User: How does a nanobody grip a mostly helical surface where charged side chains lie among aromatic rings and prolines? The target is a GCN5-related N-acetyltransferase from Qipengyuania, possibly just one domain of it.

Target sequence: MSRENLVDQWFALTRERMPGLAEQRDWPVRMDHCFMRILLDNALGAKWNDEIPAPAYRNVPPEVIERAIALGEAAISGDEDLAELNRNSLGWRGKG

Starting nanobody: QVQLVESGGGLVQAGGSLRLSCAASGSTSSIHARGWYRQAPGKQRELVAVIVNGRYADYADSVEGRSTISSDNAKNTVYLQLSSLKPEDTAVYYCNAERWPSGDWYSYTDYWGQGTQVTVSS

Modelled complex:
Amino acid sequence: MSRENLVDQWFALTRERMPGLAEQRDWPVRMDHCFMRILLDNALGAKWNDEIPAPAYRNVPPEVIERAIALGEAAISGDEDLAELNRNSLGWRGKG
Amino acid sequence: QVQLVESGGGLVQAGGSLRLSCAASGSTSSIHARGWYRQAPGKQRELVAVIVNGRYADYADSVEGRSTISSDNAKNTVYLQLSSLKPEDTAVYYCNAERWPSGDWYSYTDYWGQGTQVTVSS
């Protein structure tokens, strides 16, 4: 998969698709940067910002972005619990 | 070849605002990302803001909530609005453009402006 296609999928997921579903799904977050945080943290099992310099689309390895996309798709389908993923992310960041 | 020219830097009081501009010329039709990085003395260059495919904005944590990146495609110009400026925002701000060649994930071409100094007085 090309960089252009993967990065476009990533932004479409986190900036458009998941924010657009958040109210209907009663998800604990609504804003696009929250989805990026949740998915990258869970793909790494840690606060992603401690591991990789910003911006994520440029510096995160493609296999990690692919895992993050898969988590987001699973949250949309209901196979993953976004609230649990959010709790994981906040826990690694000392917030929760 | 892509040429980037920054403007809008200068001396600003803490709490103030500024707008940086980056005009691009040359072979600009295939630029995948455009943005702003900054470098303070003795520090590494760091992201400030980027707009990807002219559509998706991403911001460094340090400027989130007080910065806006935007583009004007007709003028081939990208803008960075910074507000609530702090002395730690003092740096040389560099405009960046990225071109991504097909087929090689880790390869891309960076174009950089010459930089514009922003100094925030306390």

Advisor: It has to cover the nonpolar patches while giving nearby charges suitable partners. All structures here are predictions, and each binding verdict is calculated from their interfaces, not measured. Numbering is sequential along each chain, not by antibody convention.

Initially, the binder's CDR2 loop covers target F11 and Y57 and pairs with target R15 and E16. Its CDR3 loop lays tryptophans around target R3 and sets acids against target R58.

User: The first trial is S107R, in CDR3. What happens?

Advisor: Predicted affinity rises, and this becomes the incumbent, the best design so far. Both serine and arginine only graze target R3, so the contacts don't explain the gain.

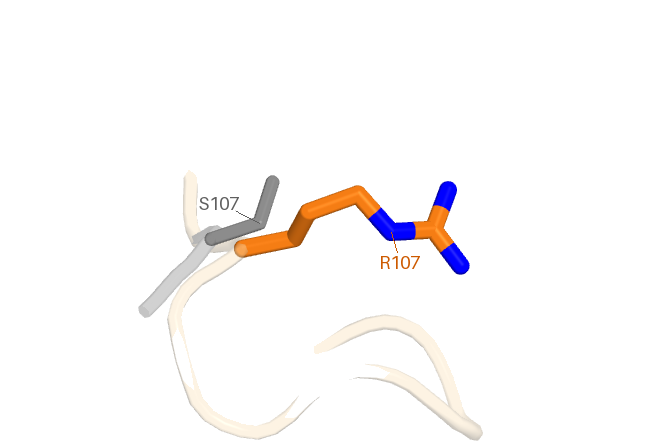
S107R, with no target residue near enough to draw; close-ups show old side chains in gray, new ones in orange and target residues in blue. Here and below, any dashes link polar atoms that lie close in one sampled model; the text goes by what most predictions agree on, which may be fewer bonds.

User: What about V52F+Y56S in CDR2?

Advisor: The pair is predicted to weaken binding greatly. F52 keeps target F11 and reaches E4, V7 and D8, but leaves Y57. S56 touches only F11, giving up the tyrosine's packing on target R15 and E16 and its hydrogen bond to E16. Binder R55 also switches its salt bridge from E16 to D8. The loop's fit seems disturbed, though either change could be responsible.

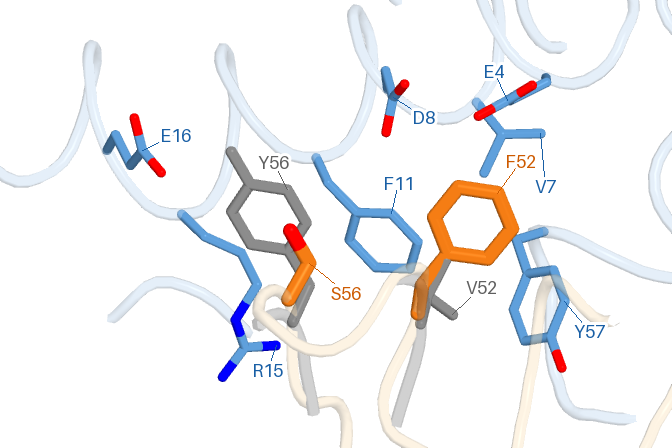
V52F+Y56S with target E4, V7, D8, F11, R15, E16 and Y57.

User: How does Y56G+N96D+E98G+Y108H fare?

Advisor: It is strongly disfavored by the calculation, with no reliable placement of the binder. The glycines remove Y56's ring and E98's bonds to target Y57 and R58. Also in CDR3, N96 only brushes target R58, while Y108 rests on R3 and R58. The glycines are plausible culprits, but this trial cannot separate the changes.

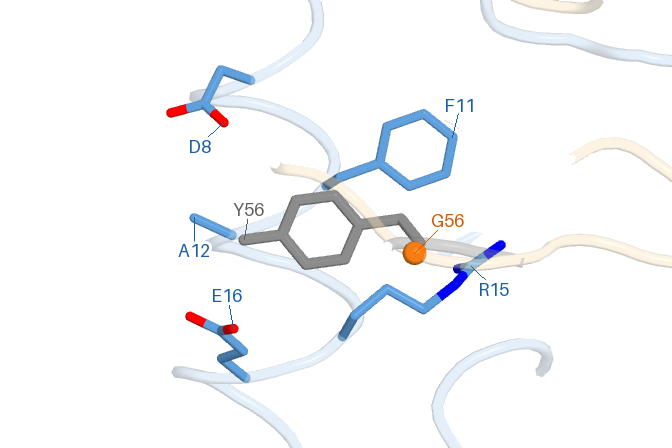
Y56G, overlaid on the earlier pose, with target D8, F11, A12, R15 and E16.

User: And N53S, in CDR2?

Advisor: It is predicted to be harmless but no real help, so the incumbent stays. Serine hydrogen-bonds to target D8, which asparagine hardly reaches. An exposed hydrogen bond may gain little over bonding to water.

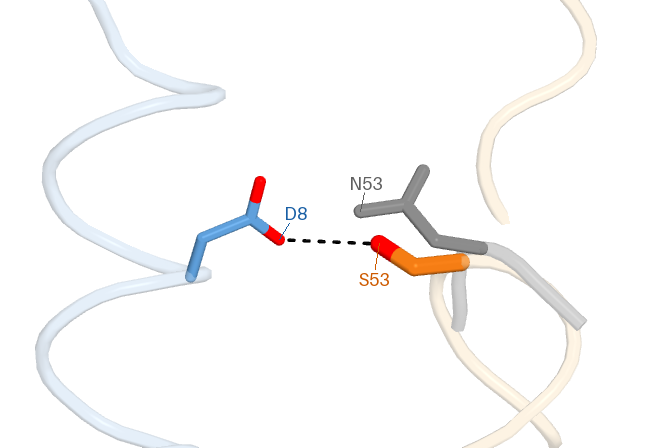
N53S with target D8.

User: What does E98W+W100T do in CDR3?

Advisor: Predicted affinity falls sharply, and the binder has no dependable pose. Tryptophan cannot reproduce E98's salt bridge to target R58, and threonine is probably too small to span target R3, E4, V7 and Y57 as W100 does. Either loss might suffice.

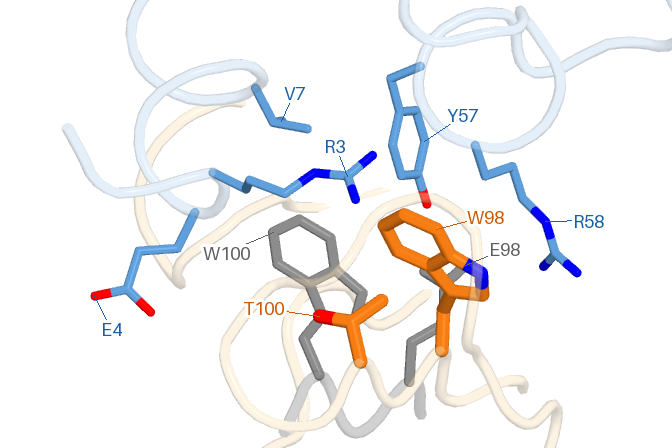
E98W+W100T with target R3, E4, V7, Y57 and R58.

User: What about P101Y+R107S, also in CDR3?

Advisor: The score is about level, and neither change is kept. Position 101 makes no lasting contact as proline or tyrosine, and 107 loses only a glancing touch on target R3, so little is at stake directly.

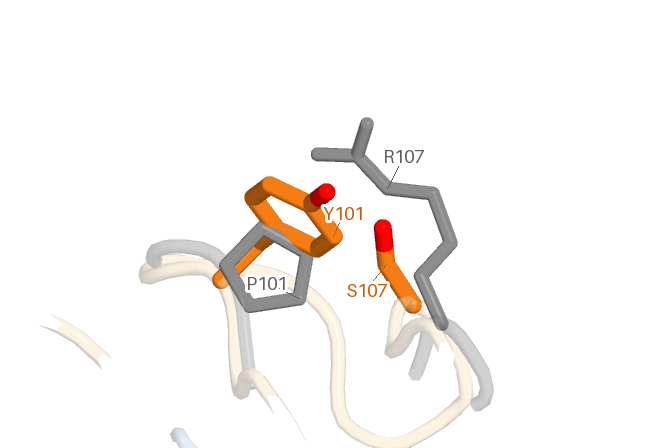
P101Y+R107S, with no target residue near enough to draw.

User: How does V50I+R55L+W105Y+Y108M turn out?

Advisor: It is far inferior by the score, and the binder shifts. In CDR2, I50 meets target P55 instead of Y57, and L55 loses the salt bridge to E16. In CDR3, Y105 touches target V7 and Y57, abandoning the tryptophan's hold around R3, L6 and P62, while M108 scarcely reaches R58. With both loops disturbed, no single change takes the blame.

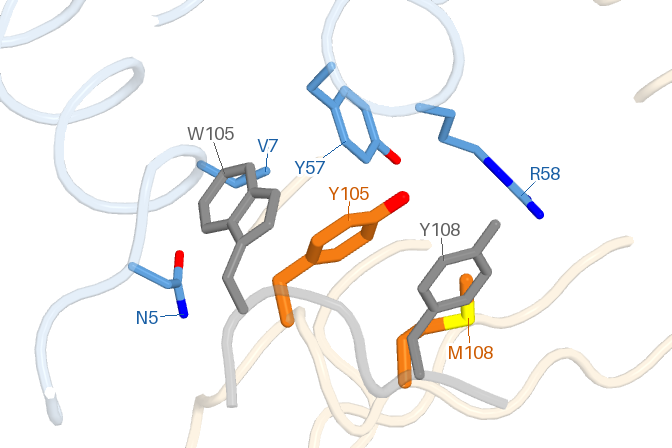
W105Y+Y108M, with the old binder overlaid on the new pose, and target N5, V7, Y57 and R58.

User: And R55W+Y108D?

Advisor: Together they are predicted to be very harmful, leaving the pose uncertain. Tryptophan removes the charge that pairs with target E16. Aspartate might seem suited to target R3 and R58, but is probably too short to replace the tyrosine's packing on them.

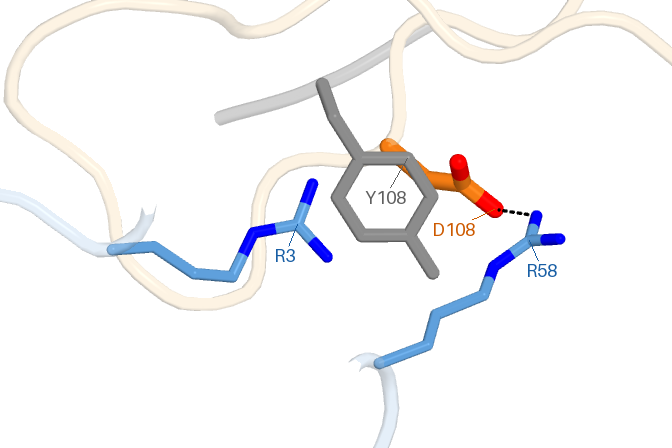
Y108D with target R3 and R58.

User: What happens with Y106N in CDR3?

Advisor: Predicted affinity is essentially unchanged, and the incumbent stands. The tyrosine's contact with target P62 gives way to a faint one with R3, suggesting that this ring contributes little.

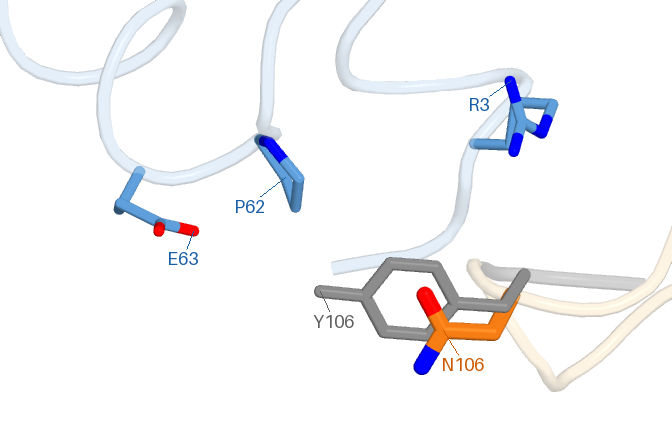
Y106N with target R3, P62 and E63.

User: What about R107S+Y108R?

Advisor: This is predicted to strengthen binding and becomes the incumbent. S107 has no persistent contact, while R108 lies against target R3 and R58, as the tyrosine does, despite their like charges. Binder A33 also picks up target Y57. Since 107 is serine again, Y108R alone separates this design from the start and accounts for the gain over it. Arginines can stack, and binder E98 and D110 may offset the repulsion.

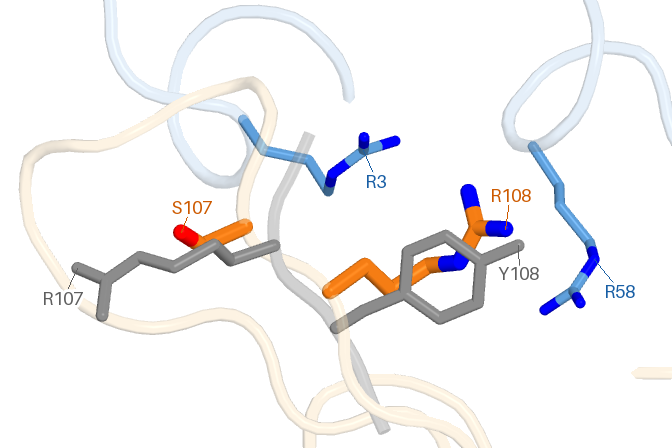
R107S+Y108R with target R3 and R58.

User: What does R55K do?

Advisor: It is predicted to weaken binding. Lysine keeps the salt bridge to target E16, though binder A33 loses target Y57. Charge alone seems insufficient; arginine's reach and broader hydrogen-bonding head may suit this glutamate better.

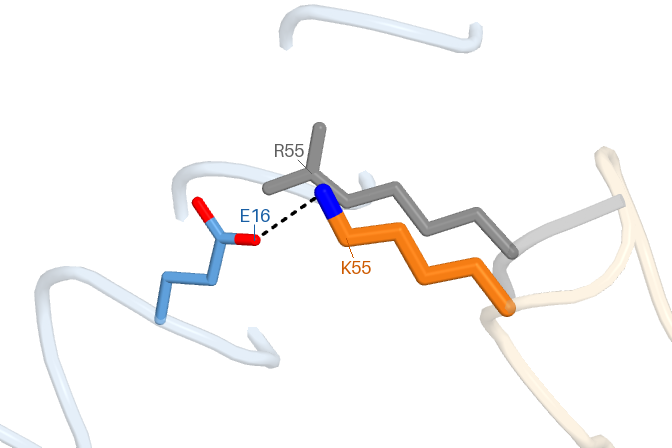
R55K with target E16.

User: How does N53R+A57T+P101D+Y106W fare?

Advisor: It is superior by the score, and all of it enters the incumbent. Previously without stable contacts, position 53 now packs on target E4 and D8 and forms a salt bridge with D8, while 101 gains a backbone hydrogen bond to R3. T57 retains alanine's backbone bond to target R15. W106 settles on target N59 and P61, where the tyrosine only skims R3 and P62. The wider footprint plausibly helps, despite some contacts lost elsewhere, but the credit belongs to the set.

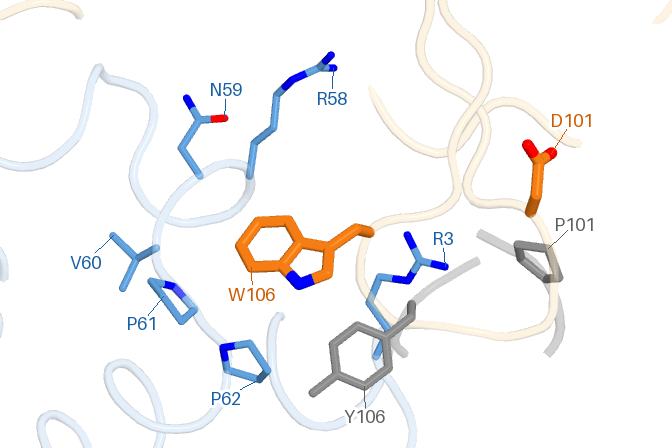
P101D+Y106W with target R3, R58, N59, V60, P61 and P62.

User: And V50F+R55I in CDR2?

Advisor: Predicted affinity falls steeply. F50 adds target F11 and P55 to valine's contact with Y57, but I55 cannot pair with E16, and binder contacts with target A12, M36 and N49 disappear. Losing the salt bridge is a likely cost, though the larger ring may also crowd the interface.

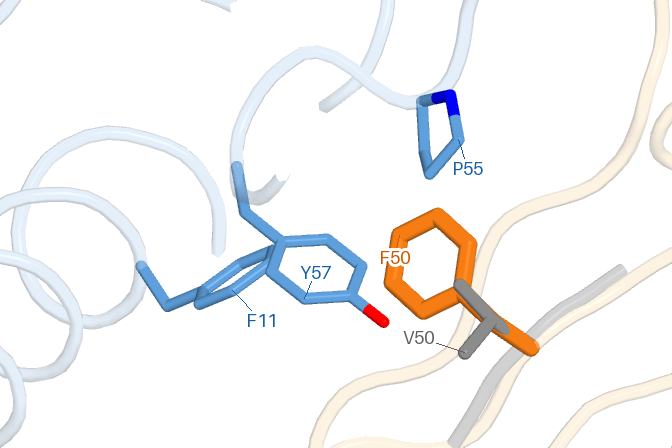
V50F with target F11, P55 and Y57.

User: What about E98G alone?

Advisor: It is predicted to be severely harmful, and no trustworthy pose emerges. Glutamate packs on target Y57 and R58, hydrogen-bonding to the first and pairing with the second's charge. Glycine offers none of this and may loosen CDR3. This time the loss traces to a single position.

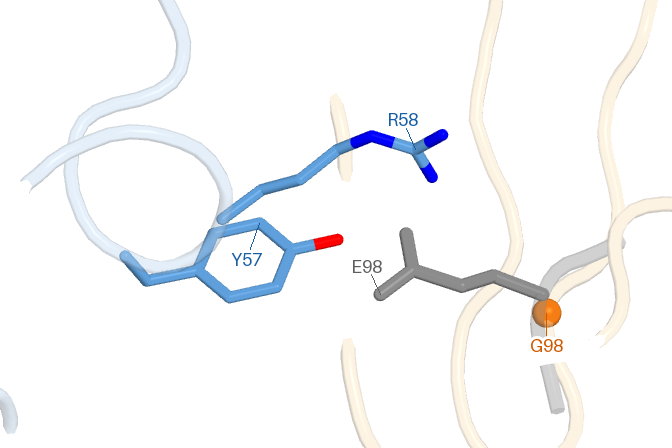
E98G, overlaid on the earlier pose, with target Y57 and R58.

User: What comes of T57A+R108Y?

Advisor: These reversions are disfavored by the calculation. Binder A57 loses the backbone hydrogen bond to target R15. Y108 keeps arginine's packing and backbone bond at target R58, but binder W105 loses target I65. Relief from like charges and new bonds to target E4 apparently don't compensate, and either reversion could matter.

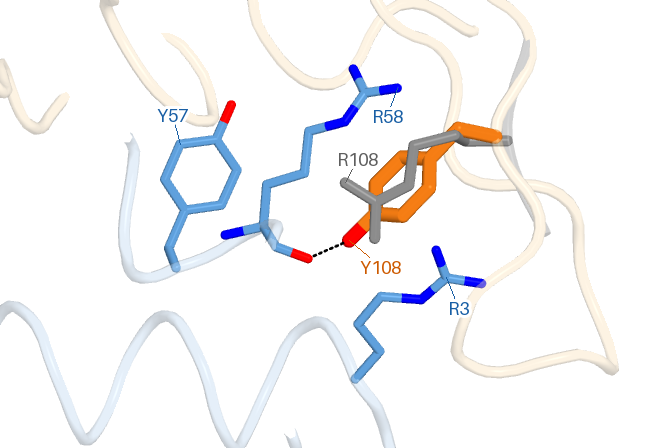
R108Y with target R3, Y57 and R58.

User: And Y56L+W100H?

Advisor: The result is much inferior by the score, with no convincing pose. Leucine lacks the hydroxyl that bonds to target E16 and the flat ring that covers F11, A12 and R15. Histidine offers less surface than tryptophan to target R3, E4, V7 and Y57. Both losses probably count, though neither is isolated.

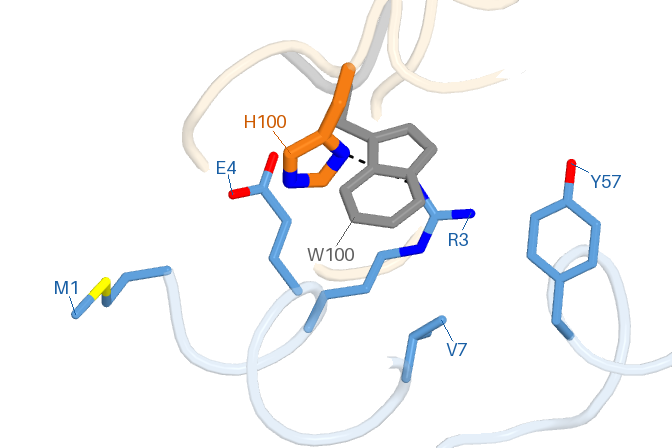
W100H with target M1, R3, E4, V7 and Y57.

User: What does R34M+D101P+W106Y+R108Y do?

Advisor: It is predicted to weaken binding substantially. P101 loses the backbone bond to target R3, Y106 trades N59 and P61 for P62, and Y108 packs on R3 and R58. Position 34, in CDR1, makes no sustained contact either way, so any effect there is presumably indirect, perhaps through loop shape.

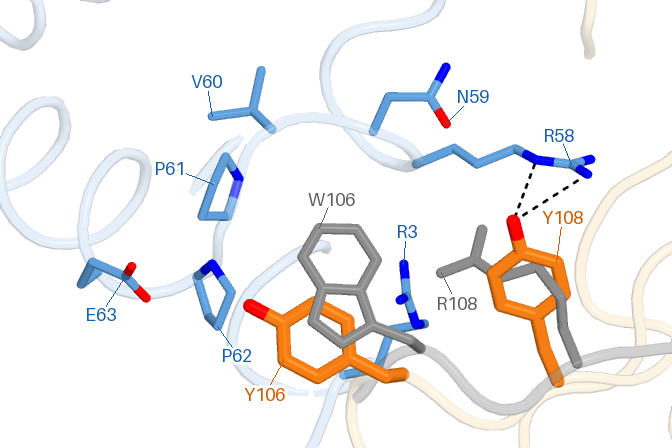
W106Y+R108Y with target R3, R58, N59, V60, P61, P62 and E63.

User: Which design is best overall?

Advisor: The incumbent carrying N53R+A57T+P101D+Y106W+Y108R. It is far superior to the start by the score, with a confidently predicted interface.

Final nanobody: QVQLVESGGGLVQAGGSLRLSCAASGSTSSIHARGWYRQAPGKQRELVAVIVRGRYTDYADSVEGRSTISSDNAKNTVYLQLSSLKPEDTAVYYCNAERWDSGDWWSRTDYWGQGTQVTVSS

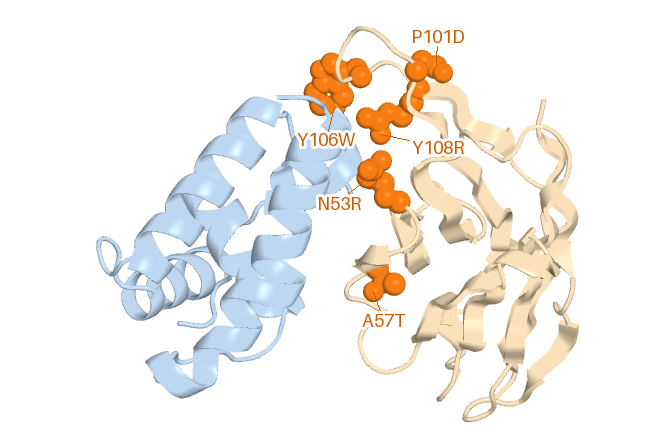
The final complex, target pale blue and binder pale orange, with side chains that differ from the start as orange spheres.

User: So what does this target want from a binder?

Advisor: The predictions favor charge pairing surrounded by aromatic packing. The clearest evidence supports binder E98 against target Y57 and R58, and R55 against target E16, where even lysine falls short. They also favor arginine at binder 108, beside target R58.

Evidence from combined changes supports keeping binder Y56 across target F11, R15 and E16, W100 and W105 around target R3 and V7, and compact valines at 50 and 52 against target Y57. Binder R53, T57, D101 and W106 are favored as a group, with new reach to target D8, N59 and P61.

The calculations argue against stripping binder E98, replacing R55, shrinking the central aromatics or enlarging those valines, although the last two are never tested alone. An added contact does not guarantee a predicted gain, and nearby like charges do not rule one out.